# Designing a Minibinder for a Basic, Helical Surface

## The target and its site

The target is a DUF5667 domain-containing protein from the Microgenomates group, and the sequence used here may be one domain of it.

Target sequence: MSLGVSSALATENASPSPKTRIREKAEERLEKQQEKREEISDRKSVNLEKHCTAIQSGFTNIISRINSRIEKQKAEGRDATIASQHVASAQTALDSAVSLCKQSVAKFDSVPANSWATQKSIIQEARLLAKQAHDQFVAARKSVVAAIRALNTTRKDNKTNTTEGEK

The binder is a minibinder of 86 residues, built as three helices joined by short loops.

Starting design: MEEDEEFKELKKEFLEFHENGSFKELIHLLEDILEELEKGDELSDEELDEKFDKLAEVESSFYEEFDEFYDELYEELEEIEKKKKS

Every structure here was computed, and so was every judgement of binding; nothing was measured in a laboratory.

The site lies mostly on the target's long helices. Its middle is greasy, with Ile55, Ile62, Ile66, Val138, Val145 and Ile148. Around that strip stand many positive side chains, among them Lys36, Arg65, Arg127, Arg141, Arg149 and Lys156. A loop-side region adds Phe108 and Trp116. The starting binder answered with leucines and phenylalanines in the middle and acids at the edges. At each step below, mutations were made to the running best, which changed only when a variant was predicted to bind better.

## Helices 2 and 3 across the target's helices

The first step made I33L/I80F, one mutation in binder helix 2 and one near the end of helix 3. Predicted binding by the I33L/I80F variant trailed that of the running best, here the starting design. Leu33 still packed against target Ile148, as Ile33 had. Phe80 kept the contact of Ile80 with target Arg37 and added Ile40. Nothing was visibly lost, so the contacts do not explain the result. The starting design was kept.

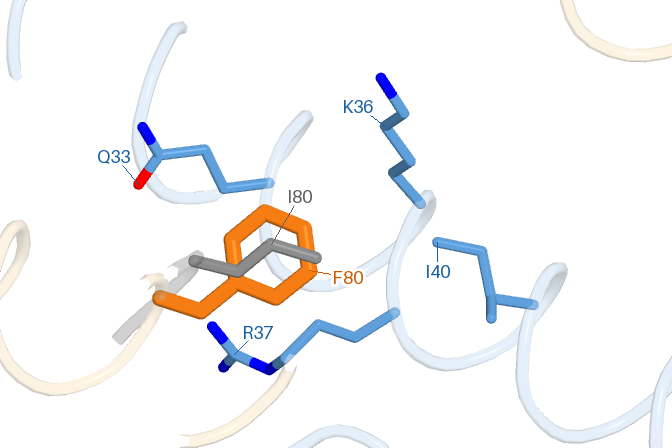
Close-up of I80F, with the old side chain gray, the new one orange and target residues Gln33, Lys36, Arg37 and Ile40 blue. Here and below, any dashes link polar atoms that lie close in one sampled model; the text goes by what most predictions agree on, which may be fewer bonds.

The next step made E38S/E59V, at the end of helix 2 and midway along helix 3. E38S/E59V is worth a look, because it was predicted to impair binding to the target by a large margin. Glu38 had formed a salt bridge with target Arg65, and Glu59 another with Arg141, while also packing on Val138. The modelled variant settled into no reliable pose, so its new contacts cannot be read. A likely reason is that neither serine nor valine can offer an arginine a negative charge. The running best stayed the starting design.

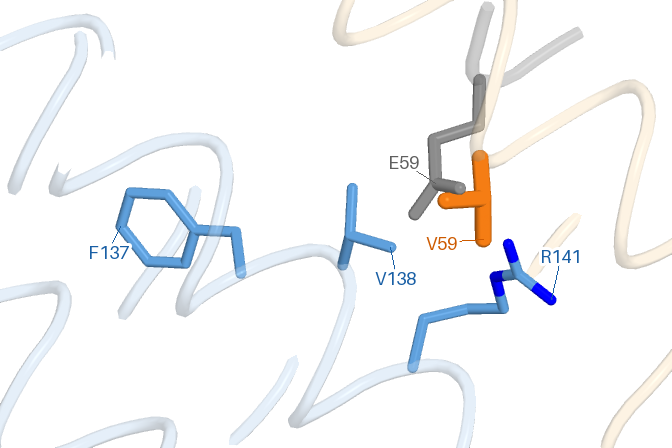
Close-up of E59V, with the variant laid onto the earlier design's pose, near target residues Phe137, Val138 and Arg141.

Three mutations in helix 3 followed together: E59T/F62M/L73F. Predicted binding to the target under E59T/F62M/L73F was improved. Thr59 gave up the salt bridge but kept a hydrogen bond to target Arg141 and packed on Phe137. Met62 left His51 for Ile55 and Phe137, and Phe73 exchanged Lys44 for Ile123 while holding Phe108. The pose also shifted, bringing binder Phe7 against Pro112 and Ala113 and giving the Lys11 side chain a hydrogen bond to the backbone of Val111. The gain may reflect more nonpolar contact, though the three mutations cannot be separated. This variant became the running best.

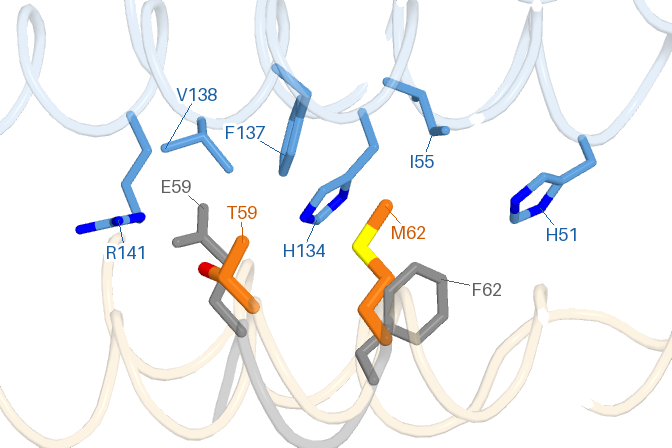
Close-up of E59T and F62M near target residues His51, Ile55, His134, Phe137, Val138 and Arg141.

## The far half of helix 3 and the core of helix 2

E35I/F73Y came next, in helices 2 and 3. Predicted binding by the E35I/F73Y variant trailed that of the running best by a wide margin. Glu35 had made only slight contact with target Arg65, whereas Phe73 had packed on Phe108 and Ile123. No dependable pose emerged for the variant. Tyrosine's added hydroxyl may suit that greasy pocket poorly, but E35I could equally be at fault. The running best was unchanged.

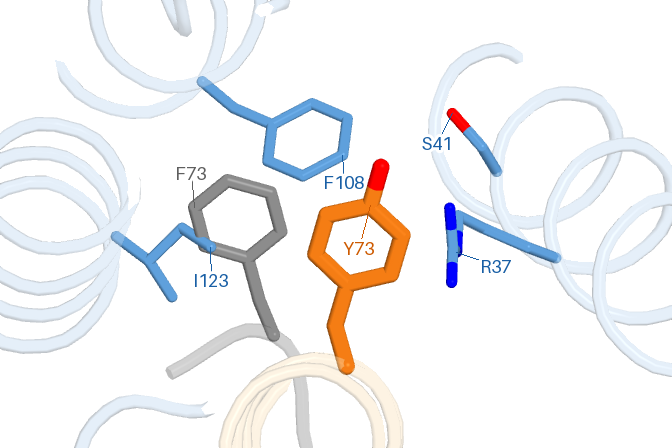
Close-up of F73Y near target residues Arg37, Ser41, Phe108 and Ile123.

The following step made I33L/L77F, again pairing helix 2 with helix 3. I33L/L77F is worth a look, because it was predicted to impair binding to the target severely. Leu33 lost the steady contact Ile33 had made with Ile148. Phe77 kept Trp116, gained Arg37 and lost Gln119. The pose moved, and Phe7 came away from Val111, Pro112 and Ala113. That lost nonpolar contact at the far end of the binder may account for much of the drop. The running best was kept.

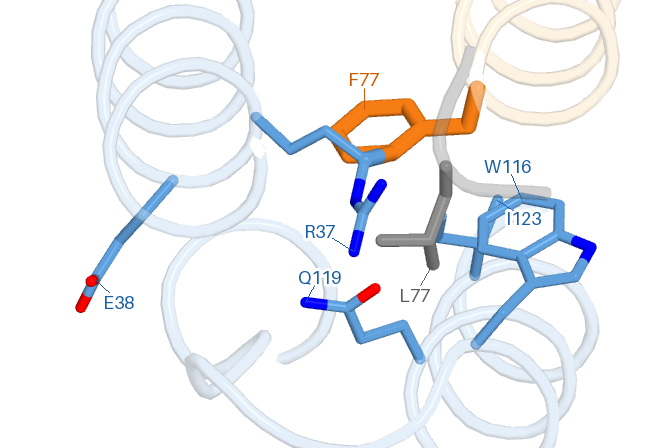
Close-up of L77F near target residues Arg37, Glu38, Trp116, Gln119 and Ile123.

L34D/F52L then altered two residues facing the greasy strip, one in helix 2 and one in helix 3. Predicted binding to the target under L34D/F52L was greatly impaired. Leu34 had packed on Ile62, Arg65, Ile66 and Ile148; Asp34 kept only Arg65, now with a salt bridge. Leu52 still touched Val145 but no longer Ile148 or Arg149. One gained salt bridge probably did not repay placing a charge where three isoleucines had been covered. The running best stood.

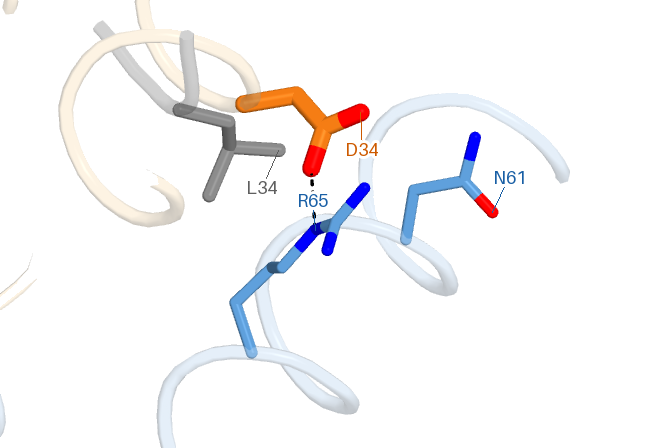
Close-up of L34D, with the old binder laid onto the new pose, near target residues Asn61 and Arg65.

## Helix 1 and the middle of helix 3

The next step made L15I/E19Q, in helix 1 and the loop after it. Predicted binding by the L15I/E19Q variant trailed that of the running best by far. Leu15 had packed on Phe108 and shared a backbone-to-backbone hydrogen bond with target Leu48; Ile15 merely grazed Asn47. Glu19 had lightly touched Arg43 and Lys44, and Gln19 held nothing steadily. Leucine and isoleucine are equally greasy, so polarity at position 15 cannot be the reason; the changed shape may be. The running best was retained.

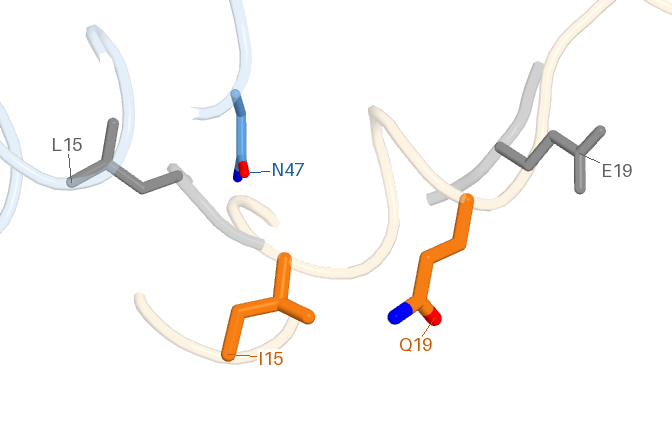
Close-up of L15I and E19Q, with the old binder laid onto the new pose, near target residue Asn47.

E16H/T59H followed, in helices 1 and 3. E16H/T59H is worth a look, because it was not predicted to move binding to the target appreciably. Glu16 had only brushed Ser45, Val46 and Asn47, and His16 made no lasting contact. His59 preserved the hydrogen bond to Arg141 and the packing on Phe137, and added Val138. Both residues at position 59 can hydrogen-bond, which may be why the exchange cost little. The variant was not carried forward.

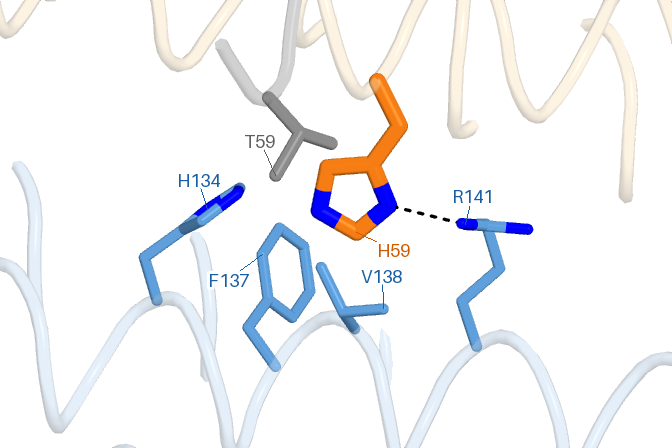
Close-up of T59H near target residues His134, Phe137, Val138 and Arg141.

The next step combined K11E/L15A/F52W, two mutations in helix 1 and one in helix 3. Predicted binding to the target under K11E/L15A/F52W was heavily impaired. Lys11 had packed on Phe108 and Asp109, its side chain hydrogen-bonding to the backbone of Asp109 and Val111. Leu15 had held Phe108 and Leu48, and Phe52 had covered Val145, Ile148 and Arg149. The variant gave no trustworthy pose. Glutamate beside Asp109 would place like charges together, one plausible cause among three mutations. The running best remained.

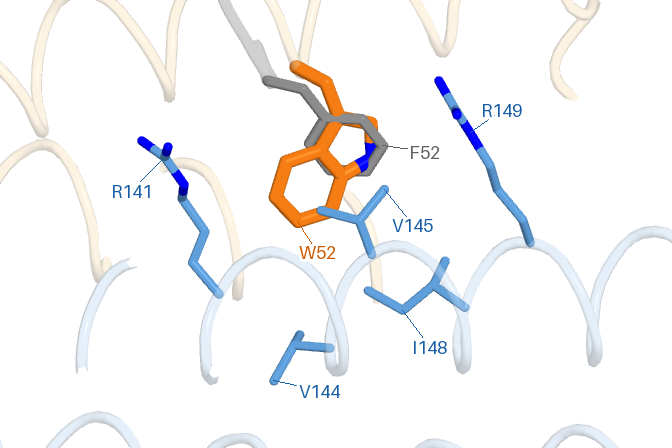
Close-up of F52W near target residues Arg141, Val144, Val145, Ile148 and Arg149.

## Helix ends and the first loop

E3F/E31N changed the start of helix 1 and the middle of helix 2. Predicted binding by the E3F/E31N variant surpassed that of the running best. Position 3 had no steady target contact before or after. Glu31 had made slight contact with Ile62 and Arg65, while Asn31 formed a hydrogen bond to Arg65. Elsewhere, binder Glu72 gained a salt bridge with Lys36. These polar contacts suit a basic surface and may have helped, but the contribution of E3F is unclear. This variant became the running best.

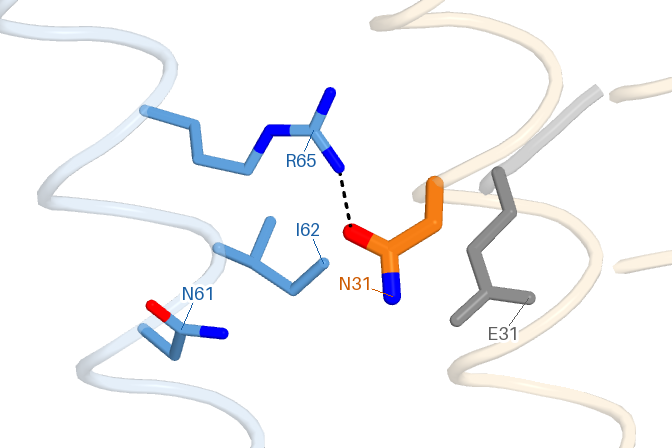
Close-up of E31N near target residues Asn61, Ile62 and Arg65.

H18F/F52I came next, in the first loop and helix 3. H18F/F52I is worth a look, because it was predicted to improve binding to the target. His18 had packed on Ile40 and Ser45; Phe18 packed on Leu48 and His51 and took over the backbone-to-backbone hydrogen bond with Val46 previously made by Phe17. Asn20 and Phe23 also reached His51. Ile52 held Val145 and Arg149 but released Ile148. The greasier residue at position 18 may have anchored the loop, though the pair was not separated. The running best now carried both mutations.

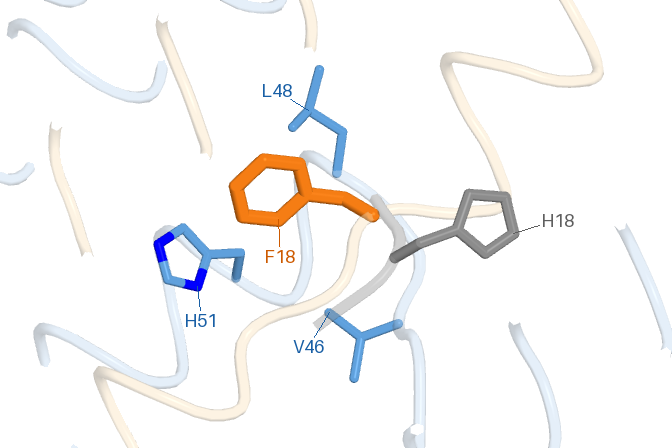
Close-up of H18F, with the old binder laid onto the new pose, near target residues Val46, Leu48 and His51.

The next step made G21K/E81K, at the start of helix 2 and near the end of helix 3. Predicted binding to the target under G21K/E81K was strongly impaired. Lys21 touched nothing steadily, as Gly21 had not, and Lys81 still packed on Trp116. The only other contact lost was Asn20 on Val46. Contacts alone scarcely explain so large a drop; adding positive charge opposite a basic target is a possible cause. The running best was kept.

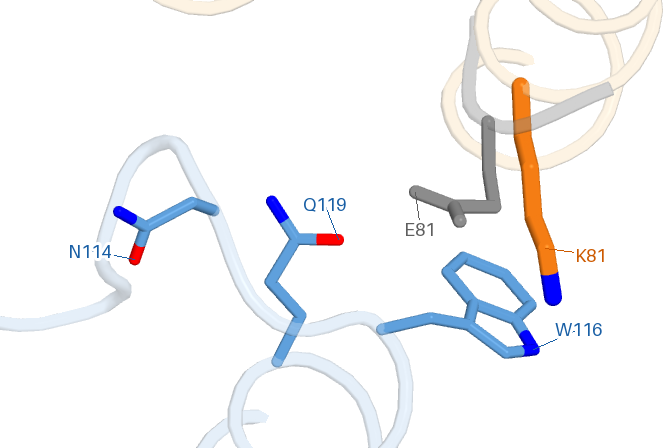
Close-up of E81K near target residues Asn114, Trp116 and Gln119.

## Polar contacts beside the greasy strip

G21K/Y70F kept the first of those mutations and paired it with one in helix 3. Predicted binding by the G21K/Y70F variant trailed that of the running best by a large margin. Tyr70 had formed a hydrogen bond to target Ser104 and packed on Phe108, Ala126 and Arg127; Phe70 kept only Phe108. Phe7 also lost Pro112 and Ala113. Without its hydroxyl, position 70 could no longer hydrogen-bond to Ser104, which may have contributed. The running best did not change.

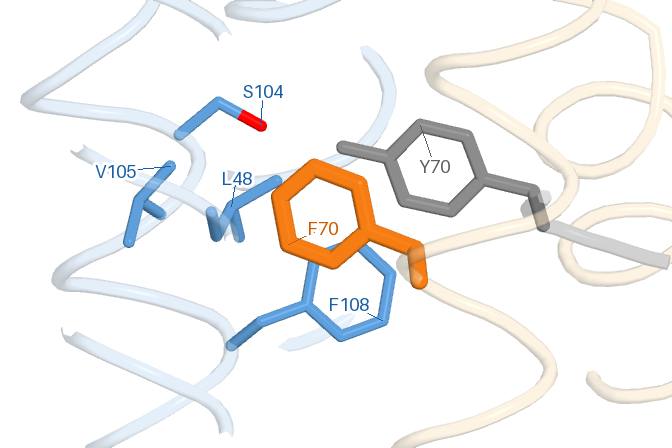
Close-up of Y70F, with the old binder laid onto the new pose, near target residues Leu48, Ser104, Val105 and Phe108.

K11R/D67E then made two substitutions that each preserved charge, in helices 1 and 3. K11R/D67E is worth a look, because it was predicted to impair binding to the target badly. Arg11 lost its predecessor's contacts around Phe108 and Asp109 and packed on Arg43 instead. Glu67 kept the salt bridge with Arg127 but not the hydrogen bond from the binder's backbone. Phe7 slid from Val111, Pro112 and Ala113 to Ile40 and Arg43. Setting Arg11 against another arginine brings like charges together, a likely penalty. The running best was retained.

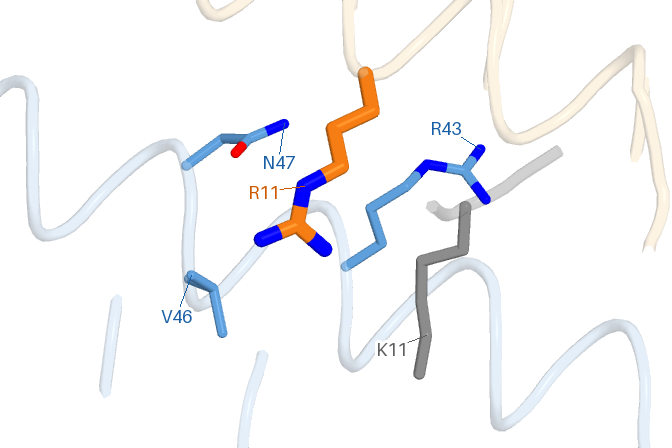
Close-up of K11R, with the old binder laid onto the new pose, near target residues Arg43, Val46 and Asn47.

L34E/E81D returned to the core of helix 2 and the end of helix 3. Predicted binding to the target under L34E/E81D was drastically impaired. Leu34 was again packed on Ile62, Arg65, Ile66 and Ile148, and Glu81 on Trp116. The model reached no convincing pose. As with aspartate, a charge at position 34 probably fits poorly among isoleucines. The running best stood.

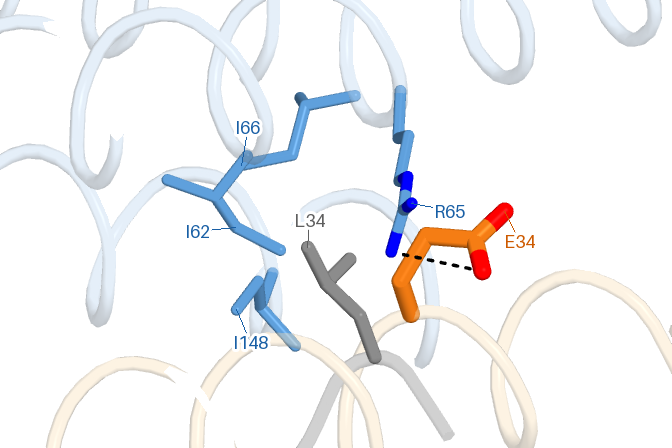
Close-up of L34E near target residues Ile62, Arg65, Ile66 and Ile148.

## Helix 1 and helix 3 around Phe108

D4E/L15K/Y70F altered two positions in helix 1 and one in helix 3. Predicted binding by the D4E/L15K/Y70F variant trailed that of the running best very clearly. Glu4 lost Asp4's contact with Ala113, and Lys15 lost both Phe108 and the backbone link to Leu48. Phe70 packed well, even adding Ala130, but had no hydrogen bond to Ser104. A charged lysine is a poor substitute for leucine beside Phe108, which may be part of the cause. The running best was unchanged.

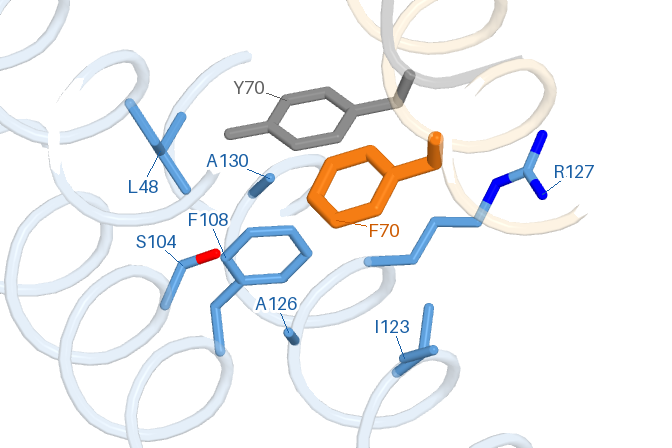
Close-up of Y70F, with the old binder laid onto the new pose, near target residues Leu48, Ser104, Phe108, Ile123, Ala126, Arg127 and Ala130.

The next step made F66T/Y70F/E81K, all in helix 3. F66T/Y70F/E81K is worth a look, because it was predicted to impair binding to the target profoundly. Phe66 had packed on Leu48 and His51, whereas Thr66 only skimmed Ala130 and His134. Phe70 lost Ser104 and Phe108, while Lys81 stayed on Trp116. The backbone links from Leu15 and Phe18 to the target also broke. Threonine's smaller side chain may leave the area near Leu48 uncovered. The running best was kept.

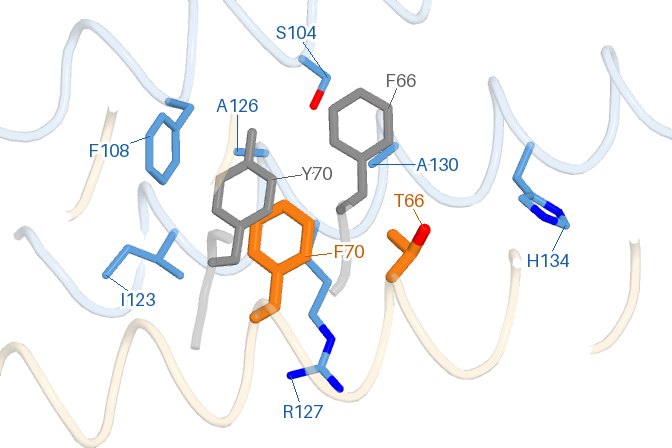
Close-up of Y70F and F66T near target residues Ser104, Phe108, Ile123, Ala126, Arg127, Ala130 and His134.

L15K/D49N paired helix 1 with the start of helix 3. Predicted binding to the target under L15K/D49N was impaired, and greatly so. Lys15 again made no steady contact, losing Phe108, Asp109 and Leu48. Asn49 replaced a salt bridge to Arg149 with a hydrogen bond. Losing a greasy contact and a charge pair together plausibly weakened the interface. The running best stayed in place.

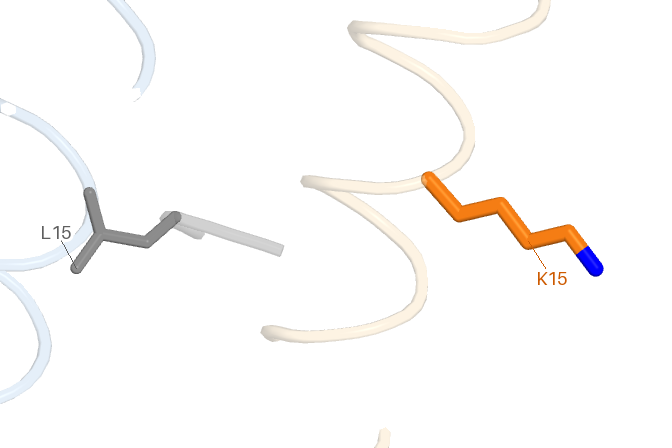
Close-up of L15K, with the old binder laid onto the new pose and no target residue close enough to be drawn.

## The complete interface

The overall best was therefore the variant completed by H18F/F52I. It differs from the start by E3F, H18F, E31N, F52I, E59T, F62M and L73F, and its predicted binding is far better.

Final design: MEFDEEFKELKKEFLEFFENGSFKELIHLLNDILEELEKGDELSDEELDEKIDKLAEVTSSMYEEFDEFYDEFYEELEEIEKKKKS

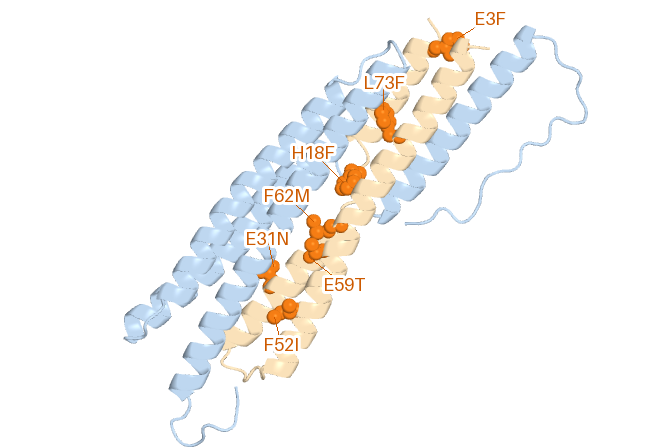
The whole final complex, with the target pale blue, the binder pale orange and the side chains that differ from the start shown as orange spheres.

## What this target wants from a binder

The predictions favor greasy side chains along the middle of the interface. Leu34 covers Ile62, Ile66 and Ile148, and both acids tried there fared far worse. Leu15 sits by Phe108, and isoleucine, alanine and lysine all failed in its place. Phe73 against Phe108 and Ile123, and Phe18 against Leu48 and His51, belong to the best design. At position 52, isoleucine was carried forward, while leucine and tryptophan appeared only in losing combinations.

Around that middle, the predictions favor acids facing the target's bases: Glu38 with Arg65, Asp49 with Arg149, and Asp67 and Asp71 with Arg127. Some positions want a particular polar group. Tyr70 hydrogen-bonds to Ser104, and every variant with phenylalanine there fell far behind. Lys11 reaches the backbone of Asp109 and Val111, and neither glutamate nor arginine replaced it successfully. Position 59 accepted threonine or histidine about equally.

The things to avoid are charges inside the greasy strip, extra lysines at positions 21 and 81, and changes that pull Phe7 away from Val111, Pro112 and Ala113. Because mutations were always made in combination, each of these lessons about a single position remains an inference.